A binder for this site on PemK, a growth inhibitor from Alphaproteobacteria, has to satisfy several kinds of chemistry at once. Exposed strands need backbone hydrogen-bond partners, hydrophobic side chains need cover, and charged groups lie close beside them. The starting design is a 63-residue minibinder that lays two strands and two helices against this surface. All structures and binding effects here are computed, not measured, and may be mistaken.

Target sequence: MNYSYLWEYEYVKGRDEGIKDRPVAVVLVTQTKDGIDQVHVVPMTTKPPARDQLAIEVPDAVRRDLGLSGDRSWIVITEWNRFAWPGYDIRPVPGREPSVSYGYLPASFFRRVRDAIVSAGIGRPINRD

Starting binder: QRIRFVGIVIFQPSGRSSPSARLFRELMDAMLKVVRNAPDDEDDDAVDEKMIKAMKKVEKAAQ

Structure prediction before any mutation:
Amino acid sequence: MNYSYLWEYEYVKGRDEGIKDRPVAVVLVTQTKDGIDQVHVVPMTTKPPARDQLAIEVPDAVRRDLGLSGDRSWIVITEWNRFAWPGYDIRPVPGREPSVSYGYLPASFFRRVRDAIVSAGIGRPINRD
Amino acid sequence: QRIRFVGIVIFQPSGRSSPSARLFRELMDAMLKVVRNAPDDEDDDAVDEKMIKAMKKVEKAAQ
Repeated sequence: MNYSYLWEYEYVKGRDEGIKDRPVAVVLVTQTKDGIDQVHVVPMTTKPPARDQLAIEVPDAVRRDLGLSGDRSWIVITEWNRFAWPGYDIRPVPGREPSVSYGYLPASFFRRVRDAIVSAGIGRPINRD
Repeated sequence: QRIRFVGIVIFQPSGRSSPSARLFRELMDAMLKVVRNAPDDEDDDAVDEKMIKAMKKVEKAAQ
């Protein structure tokens, strides 16, 4: 159950050379009563969302500031993933040097993303009980 | 339980940058430290600004 969306998901699929890189947005941090941080991520894509996906389009100015390729980008909130931090799941894929860069969502755009997550009921932590 | 929305984008793999897994872990640690220490009534935008500043400090120190 616990895996890194950034690394392990792509590696487990066995398509590391053929899988398109997907940036992720960290949209929510929760903390268990044991004090373990849970990091919630959603992917970004240049493909228009499918019928069964909920997505928020990234404004052109934000897309350019983040250095995203293509003409249009979306944050797909129905492809939600969660992992514990610190996590043991973040490690280099064999034969590939790990690399990281980051950016941030401007407050006005992030508010739209947050409101969409809340409205869809997706942002609530999973209750194991 | 503390719940905090954040607006941080992480690119992986980037091909243009070669930050180590250590740098990624340090960036996440810096972000989460700000979230843990923020007062419950602090505005989300203010917390986001603190997170970005902390992450930029980590990145600059790694150069």

Each candidate makes substitutions in the running best, initially the starting design, and is judged against it.

## Candidate 1: positions 9 and 12

Binder Val9 packs against target Met44, Leu66 and Leu105, while binder Gln12 contacts target Leu6 and Trp7. What follows from Val9 to Gly with Gln12 to Lys?

The predicted result is about level, so the starting design stays. The candidate cannot be placed reliably on the target, however, so this is weak evidence that either side chain is dispensable.

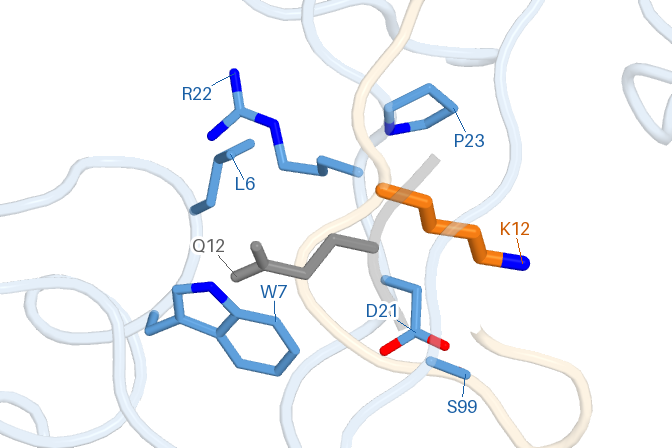
Gln12 to Lys, overlaid on the earlier pose near target Leu6 and Trp7, with the old side chain gray, the new one orange and target residues blue. Dashes in these pictures mark polar contacts in a single prediction; the text follows the consensus of the predictions, so the two can differ.

## Candidate 2: position 13

Pro13, in a binder loop, only grazes target Asp21 and Ser99. What does Pro13 to Ser do?

The modelled interface holds steady, and the proline stays. Ser13 hydrogen-bonds to target Ser99, but binder Ser14 stops doing so, which suggests that one bond simply replaces another.

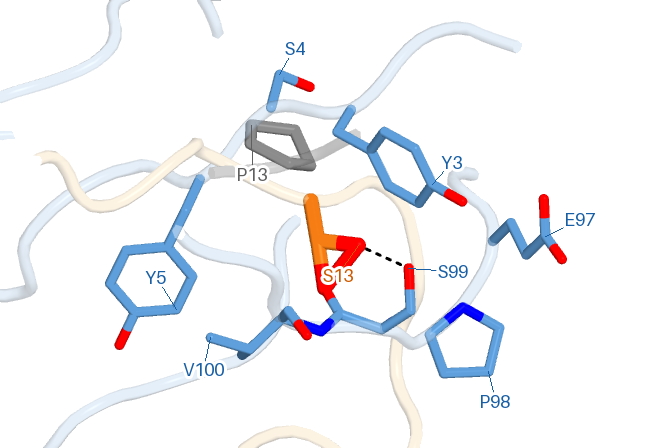
Pro13 to Ser beside target Pro98, Ser99 and Val100.

## Candidate 3: positions 5, 19 and 21

Phe5, on the binder's first strand, lies against target Leu28, Phe110, Arg114 and Val118, while its Pro19 and Ala21 have no lasting contacts. How do Phe5 to Trp, Pro19 to Leu and Ala21 to Arg fare together?

There is no clear predicted change, and none is kept. On the target, Trp5 additionally reaches Ile117, Leu19 meets Val100 and Tyr102, and Arg21 meets Tyr3 and Trp7. Binder Phe24 loses target Ile90. Touching more residues need not mean a better fit.

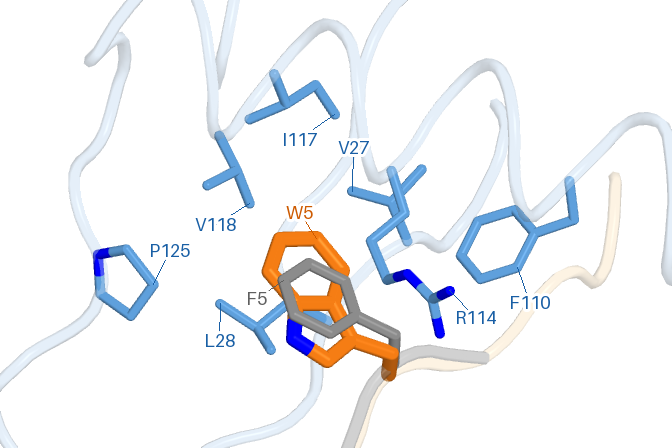
Phe5 to Trp among target Leu28, Phe110, Arg114, Ile117 and Val118.

## Candidate 4: positions 14 and 52

The binder's Ser14 hydrogen-bonds to target Ser99, and its Ile52 rests on target Tyr104. What comes of Ser14 to Tyr with Ile52 to Val?

The prediction hardly moves, and neither is adopted. The binder's placement is too uncertain to show what the larger ring or the shorter side chain does.

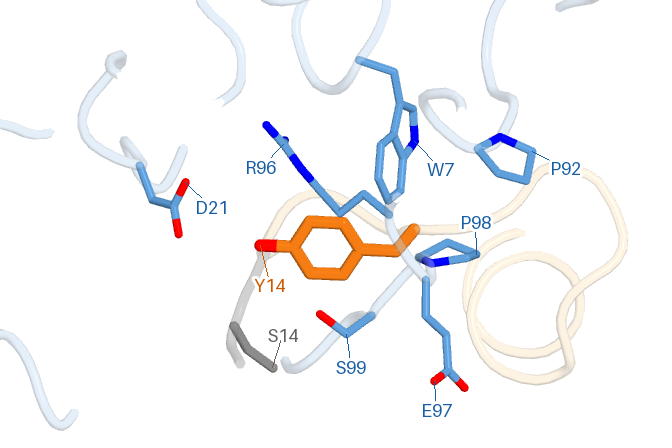
Ser14 to Tyr, overlaid on the earlier pose near target Trp7, Asp21 and Ser99.

## Candidate 5: positions 10 and 44

Binder Ile10 pairs its backbone with target Val24 and packs against target Val26. Binder Asp44 forms a salt bridge with target Arg114. What happens with Ile10 to Asn and Asp44 to Met?

The pair brings a predicted loss and is dropped. No dependable pose emerges. A polar amide may suit the valines poorly, and methionine cannot form the salt bridge, but the two effects cannot be separated.

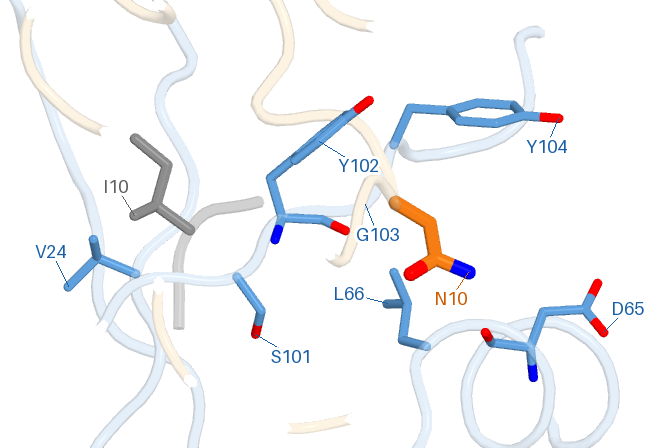
Ile10 to Asn, overlaid on the earlier pose near target Val24, Tyr102 and Tyr104.

## Candidate 6: position 24

Phe24, in the binder's first helix, touches target Leu6 and Ile90. How does Phe24 to Val compare?

The modelled interface comes out much the same, and Phe24 remains. Valine contacts target Val100 instead, so a smaller hydrophobic group may be enough in this design.

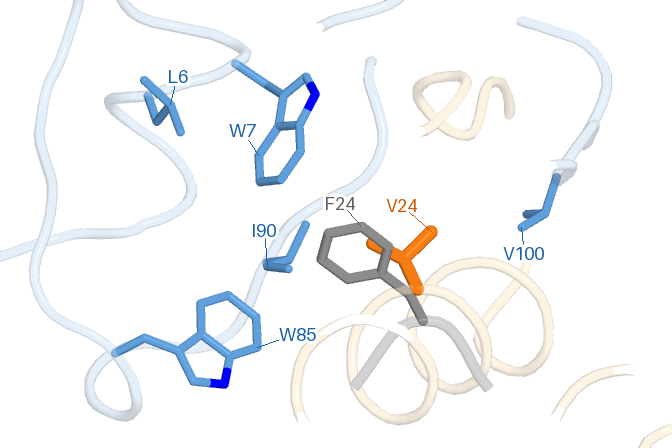
Phe24 to Val with target Leu6, Ile90 and Val100.

## Candidate 7: position 48

Asp48, in the binder's second helix, only brushes target Phe110. What is the effect of Asp48 to His?

The modelled interface improves, and this becomes the running best. His48 packs against target Phe110 and hydrogen-bonds to the backbone of target Leu105, while binder Phe5 gains target Ile117. A ring that can both cover an aromatic surface and donate a hydrogen bond probably suits this spot better than a carboxylate.

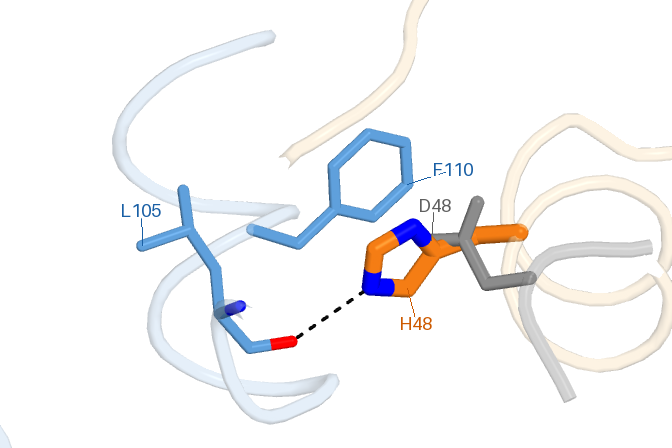
Asp48 to His beside target Leu105 and Phe110.

## Candidate 8: positions 5, 6 and 11

Binder Phe5 fills the target's patch around Leu28 and Phe110, binder Val6 lies along target Val26, Val27 and Val29, and binder Phe11 has target Pro23, Leu66 and Leu68 among its partners. What do Phe5 to Met, Val6 to Met and Phe11 to Leu yield?

The modelled interface deteriorates, so all are discarded. Met6 keeps its partners, but Met5 loses target Leu28 and Val118, and Leu11 loses target Leu66 and Leu68. Thinner packing is a plausible cause, though no single substitution can be blamed.

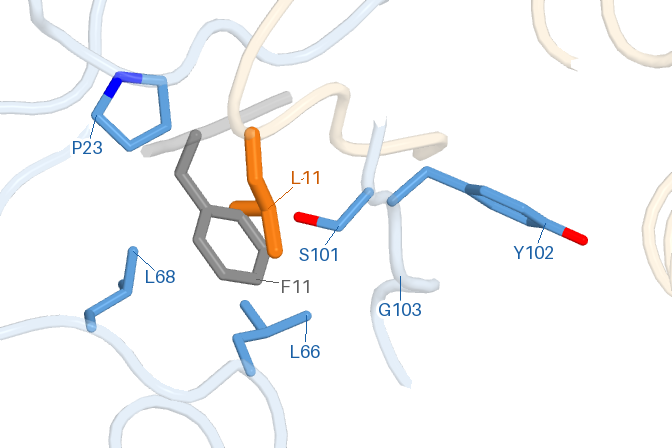
Phe11 to Leu among target Pro23, Leu66, Leu68 and Tyr102.

## Candidate 9: positions 9, 12 and 35

Binder Val9 sits against target Met44, Leu66 and Leu105. The binder's Gln12 now contacts target Asp21 and Arg96, and its Val35 touches target Val29. Where do Val9 to Thr, Gln12 to Asn and Val35 to Arg lead?

They lead to a predicted loss and are not kept. The binder shifts, Thr9 lacks valine's packing and its backbone bond to target Gly103, Asn12 makes only glancing contacts, and Arg35 has no stable partner. Polar groups at two hydrophobic contacts may help unseat it.

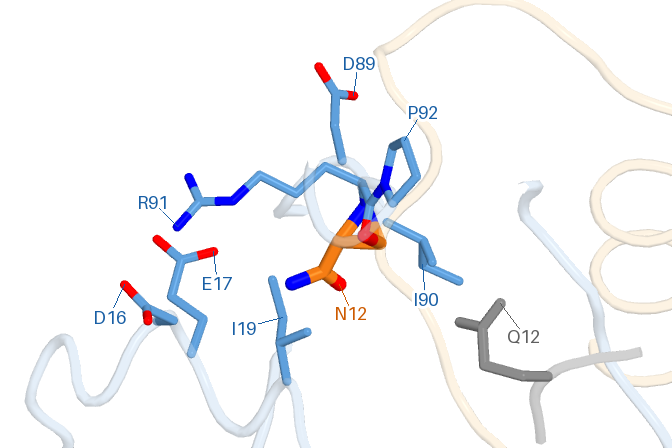
Gln12 to Asn, with the old binder overlaid on the new pose, near target Ile90, Arg91 and Pro92.

## Candidate 10: positions 16 and 52

Binder Arg16 skims target Leu66, Gly67 and Ser101, and binder Ile52 packs against target Tyr104. What results from Arg16 to Lys with Ile52 to Leu?

Despite their similar chemistry, the modelled interface deteriorates, and the running best stands. Lys16 has no persistent contact, Leu52 still meets the tyrosine, and binder Asp44 leaves target Phe110. These small differences do not clearly explain the outcome.

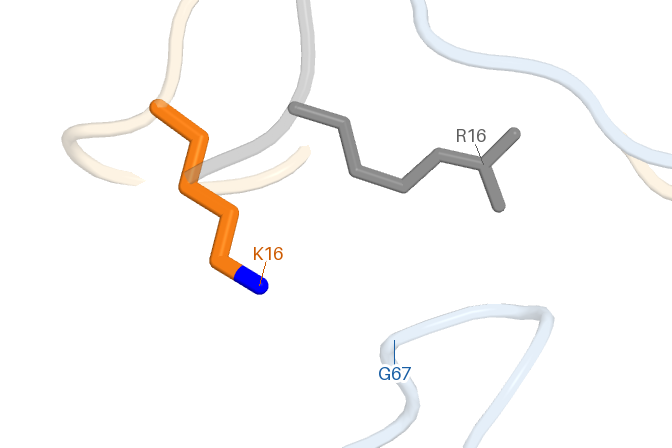
Arg16 to Lys, with the old binder overlaid on the new pose, near target Gly67.

## Candidate 11: position 29

Binder Asp29 hydrogen-bonds to target Trp85. What does Asp29 to Met change?

There is no appreciable predicted gain or loss, and aspartate stays. Methionine packs against the same tryptophan, whose ring offers both an NH and a nonpolar face, so the two contacts may be of similar value.

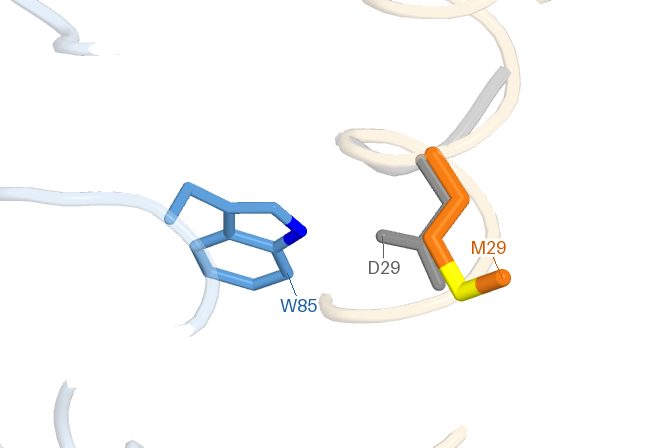
Asp29 to Met beside target Trp85.

## Candidate 12: positions 13 and 56

Binder Pro13 lightly touches target Ser99 and Ser101, while binder Lys56 lies against target Tyr104. How do Pro13 to Thr and Lys56 to Met perform?

The modelled interface is essentially unchanged, and neither is retained. Thr13 hydrogen-bonds to target Ser99, as serine did, but Met56 scarcely reaches the tyrosine. The changes may offset each other.

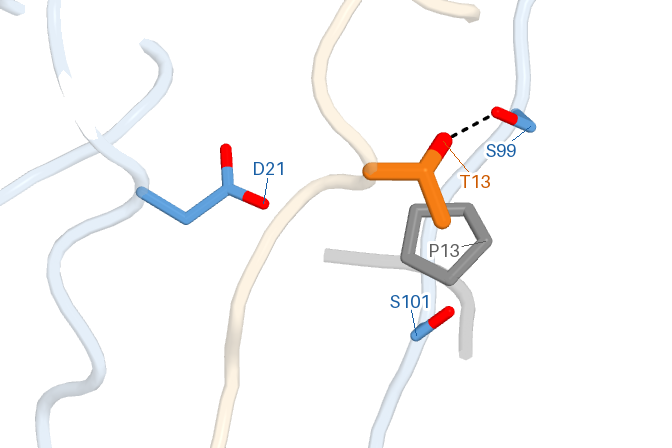
Pro13 to Thr near target Asp21, Ser99 and Ser101.

## Candidate 13: position 1

Gln1, at the binder's tip, rests on target Thr30. What about Gln1 to Leu?

The prediction is about even, so glutamine remains. Leucine only grazes target Thr30, Gln31 and Thr32, a polar stretch that probably offers it little to bury against.

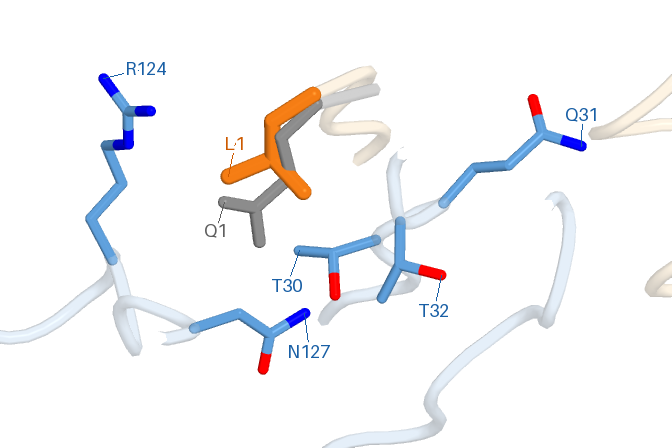
Gln1 to Leu near target Thr30, Gln31 and Thr32.

## Candidate 14: positions 11 and 16

Binder Phe11 contacts target Pro23, Leu66, Leu68, Ser101 and Tyr102, whereas binder Arg16 has only faint contact with target Leu66, Gly67 and Ser101. What is the result of Phe11 to Asn with Arg16 to Met?

This is a predicted gain, and both pass into the running best. Asn11 keeps the backbone pairing with target Ser101 and hydrogen-bonds to the backbone of target Leu66. Met16 packs against target Trp7 and Ser101 and forms a backbone bond with target Val93. A better-seated loop may outweigh the lost aromatic packing, though the credit cannot be divided.

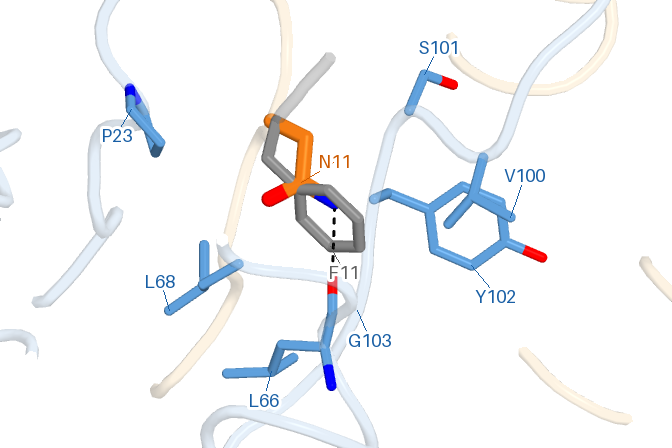
Phe11 to Asn among target Pro23, Leu66, Leu68 and Ser101.

## Candidate 15: positions 55 and 59

In the binder's second helix, Met55 now has no regular partner, and Glu59 packs against and hydrogen-bonds to target Tyr102. What do Met55 to Asn and Glu59 to Lys bring?

They bring a predicted loss, and the pair is set aside. Asn55 also lacks a partner, while Lys59 bonds to the tyrosine's backbone and no longer packs against it. Binder Gly15 and Ser17 lose target Arg96. The charge reversal is the likelier cause, although this pair cannot establish that.

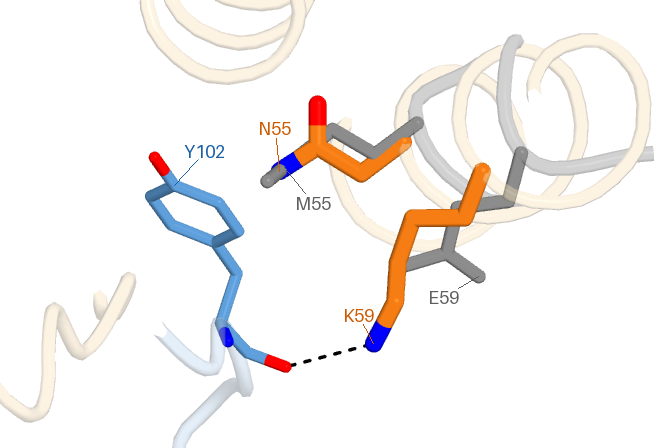
Glu59 to Lys and Met55 to Asn, with target Tyr102.

## Candidate 16: positions 6, 12 and 21

Binder Val6 lies along target Val26 through Val29. The binder's Gln12 touches target Asp21 and hydrogen-bonds to target Ser99, and its Ala21 meets target Pro92. What happens with Val6 to Leu, Gln12 to Leu and Ala21 to Leu?

The modelled interface deteriorates sharply, and none survives. Leu6 packs against less of the strand, Leu21 adds target Ile90, and Leu12 trades its former partners for target Arg22 and Val24. Binder Asn11 loses its bond to target Leu66, and binder Pro13 loses its packing. Disturbance of this loop may be responsible.

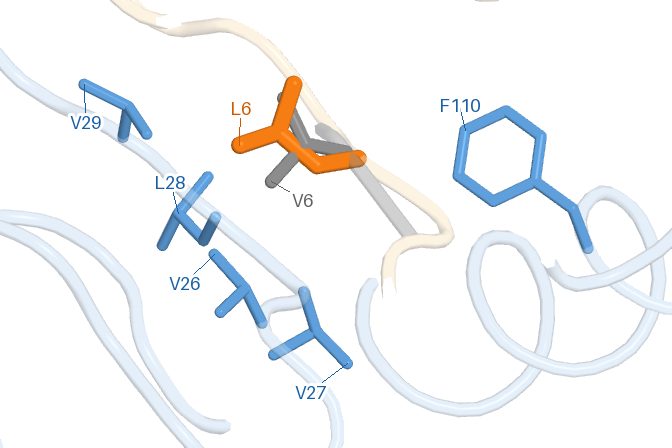
Val6 to Leu along target Val26, Val27, Leu28 and Val29.

## Candidate 17: positions 18, 55 and 57

Binder Ser18 touches target Pro92, while the binder's Met55 and Lys57 make no sustained contact. How does the design respond to Ser18 to Glu, Met55 to Asn and Lys57 to Ala?

A large predicted gain makes this the running best. Glu18 stays on target Pro92, Asn55 packs against target Tyr104, and Ala57 touches nothing steadily. Binder Met16 and Ser20 gain target Val100, and binder Ser17 gains target Pro98. Closer seating of the loop may contribute, as may added negative charge near an arginine-rich surface, but no substitution is isolated and the contacts only partly explain so large a change.

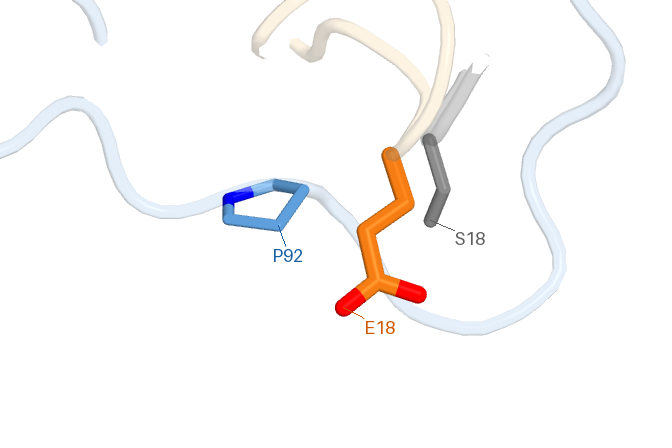
Ser18 to Glu beside target Pro92.

## Candidate 18: positions 6 and 14

Binder Val6 now packs against target Val26 and Val27, and binder Ser14 hydrogen-bonds to target Asp21 through both backbone and side chain. What follows from Val6 to Leu with Ser14 to Arg?

The modelled interface stays about level, and neither is carried forward. Leu6 adds target Val29. Arg14 reaches target Trp7 and keeps the backbone bond to target Asp21, but forms no salt bridge. Leu6 seems tolerable here, which points toward the other substitutions in candidate 16.

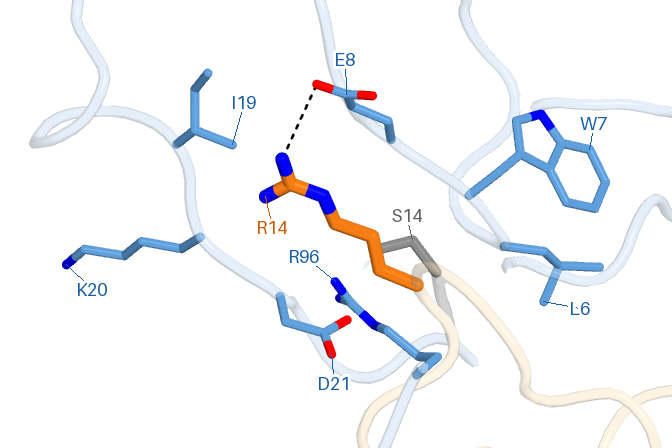
Ser14 to Arg near target Trp7 and Asp21.

## Candidate 19: position 59

Binder Glu59 now packs against and hydrogen-bonds to target Tyr104. What does Glu59 to Lys do on its own?

The predicted loss is large, so glutamate stays. Lys59 again bonds to the backbone of target Tyr102, and target Tyr104 also loses binder Ile8 and Met51. Glutamate can accept a hydrogen bond from a tyrosine hydroxyl, which charged lysine cannot, and that may hold the helix in place. This also makes Lys59 the probable cause of candidate 15's loss.

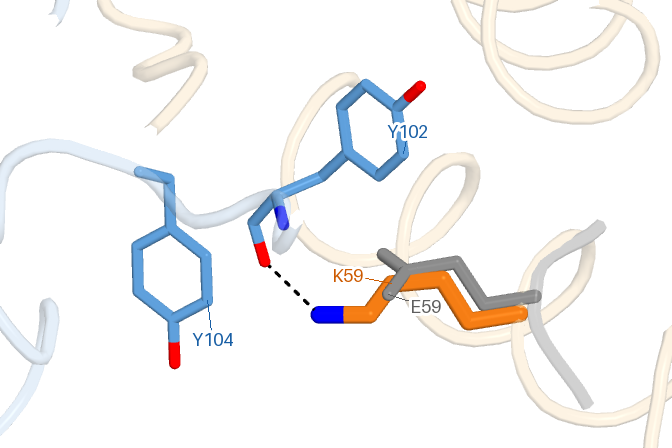
Glu59 to Lys with target Tyr102 and Tyr104.

## What the target asks of a binder

The best design overall is candidate 17, a large predicted gain over the start with a confidently modelled interface. It carries Phe11 to Asn, Arg16 to Met, Ser18 to Glu, Asp48 to His, Met55 to Asn and Lys57 to Ala.

Final binder: QRIRFVGIVINQPSGMSEPSARLFRELMDAMLKVVRNAPDDEDDDAVHEKMIKANKAVEKAAQ

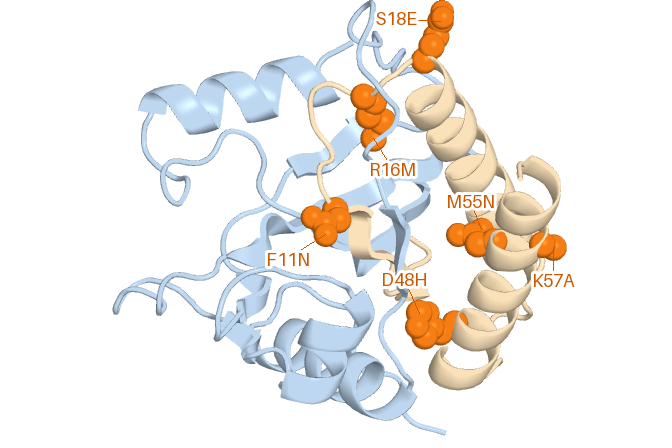
The final complex, with the target pale blue, the binder pale orange and side chains that differ from the start as orange spheres.

The predictions favor binder strands that pair with the target's backbone along Val24 to Gln31 and Ser101 to Leu105. Hydrophobic side chains support that pairing: an aromatic at binder position 5 for the patch around target Leu28 and Phe110, and branched residues at 6, 9 and 10. The binder's first helix covers target Trp85, while its Arg36, Asp44 and Asp45 form salt bridges with target Asp37, Arg114 and Arg111, respectively.

Single substitutions give the clearest preferences: histidine at binder position 48, for target Phe110 and the Leu105 backbone, and glutamate at 59, for target Tyr104. Binder Asn11 with Met16, and Glu18 with Asn55 and Ala57, are favored only as groups.

The predictions argue most directly against lysine at binder position 59. More tentatively, they disfavor polar residues at 9 and 10 and leucine in place of Gln12. Added hydrophobic bulk, without a matching surface on the target, is not expected to help.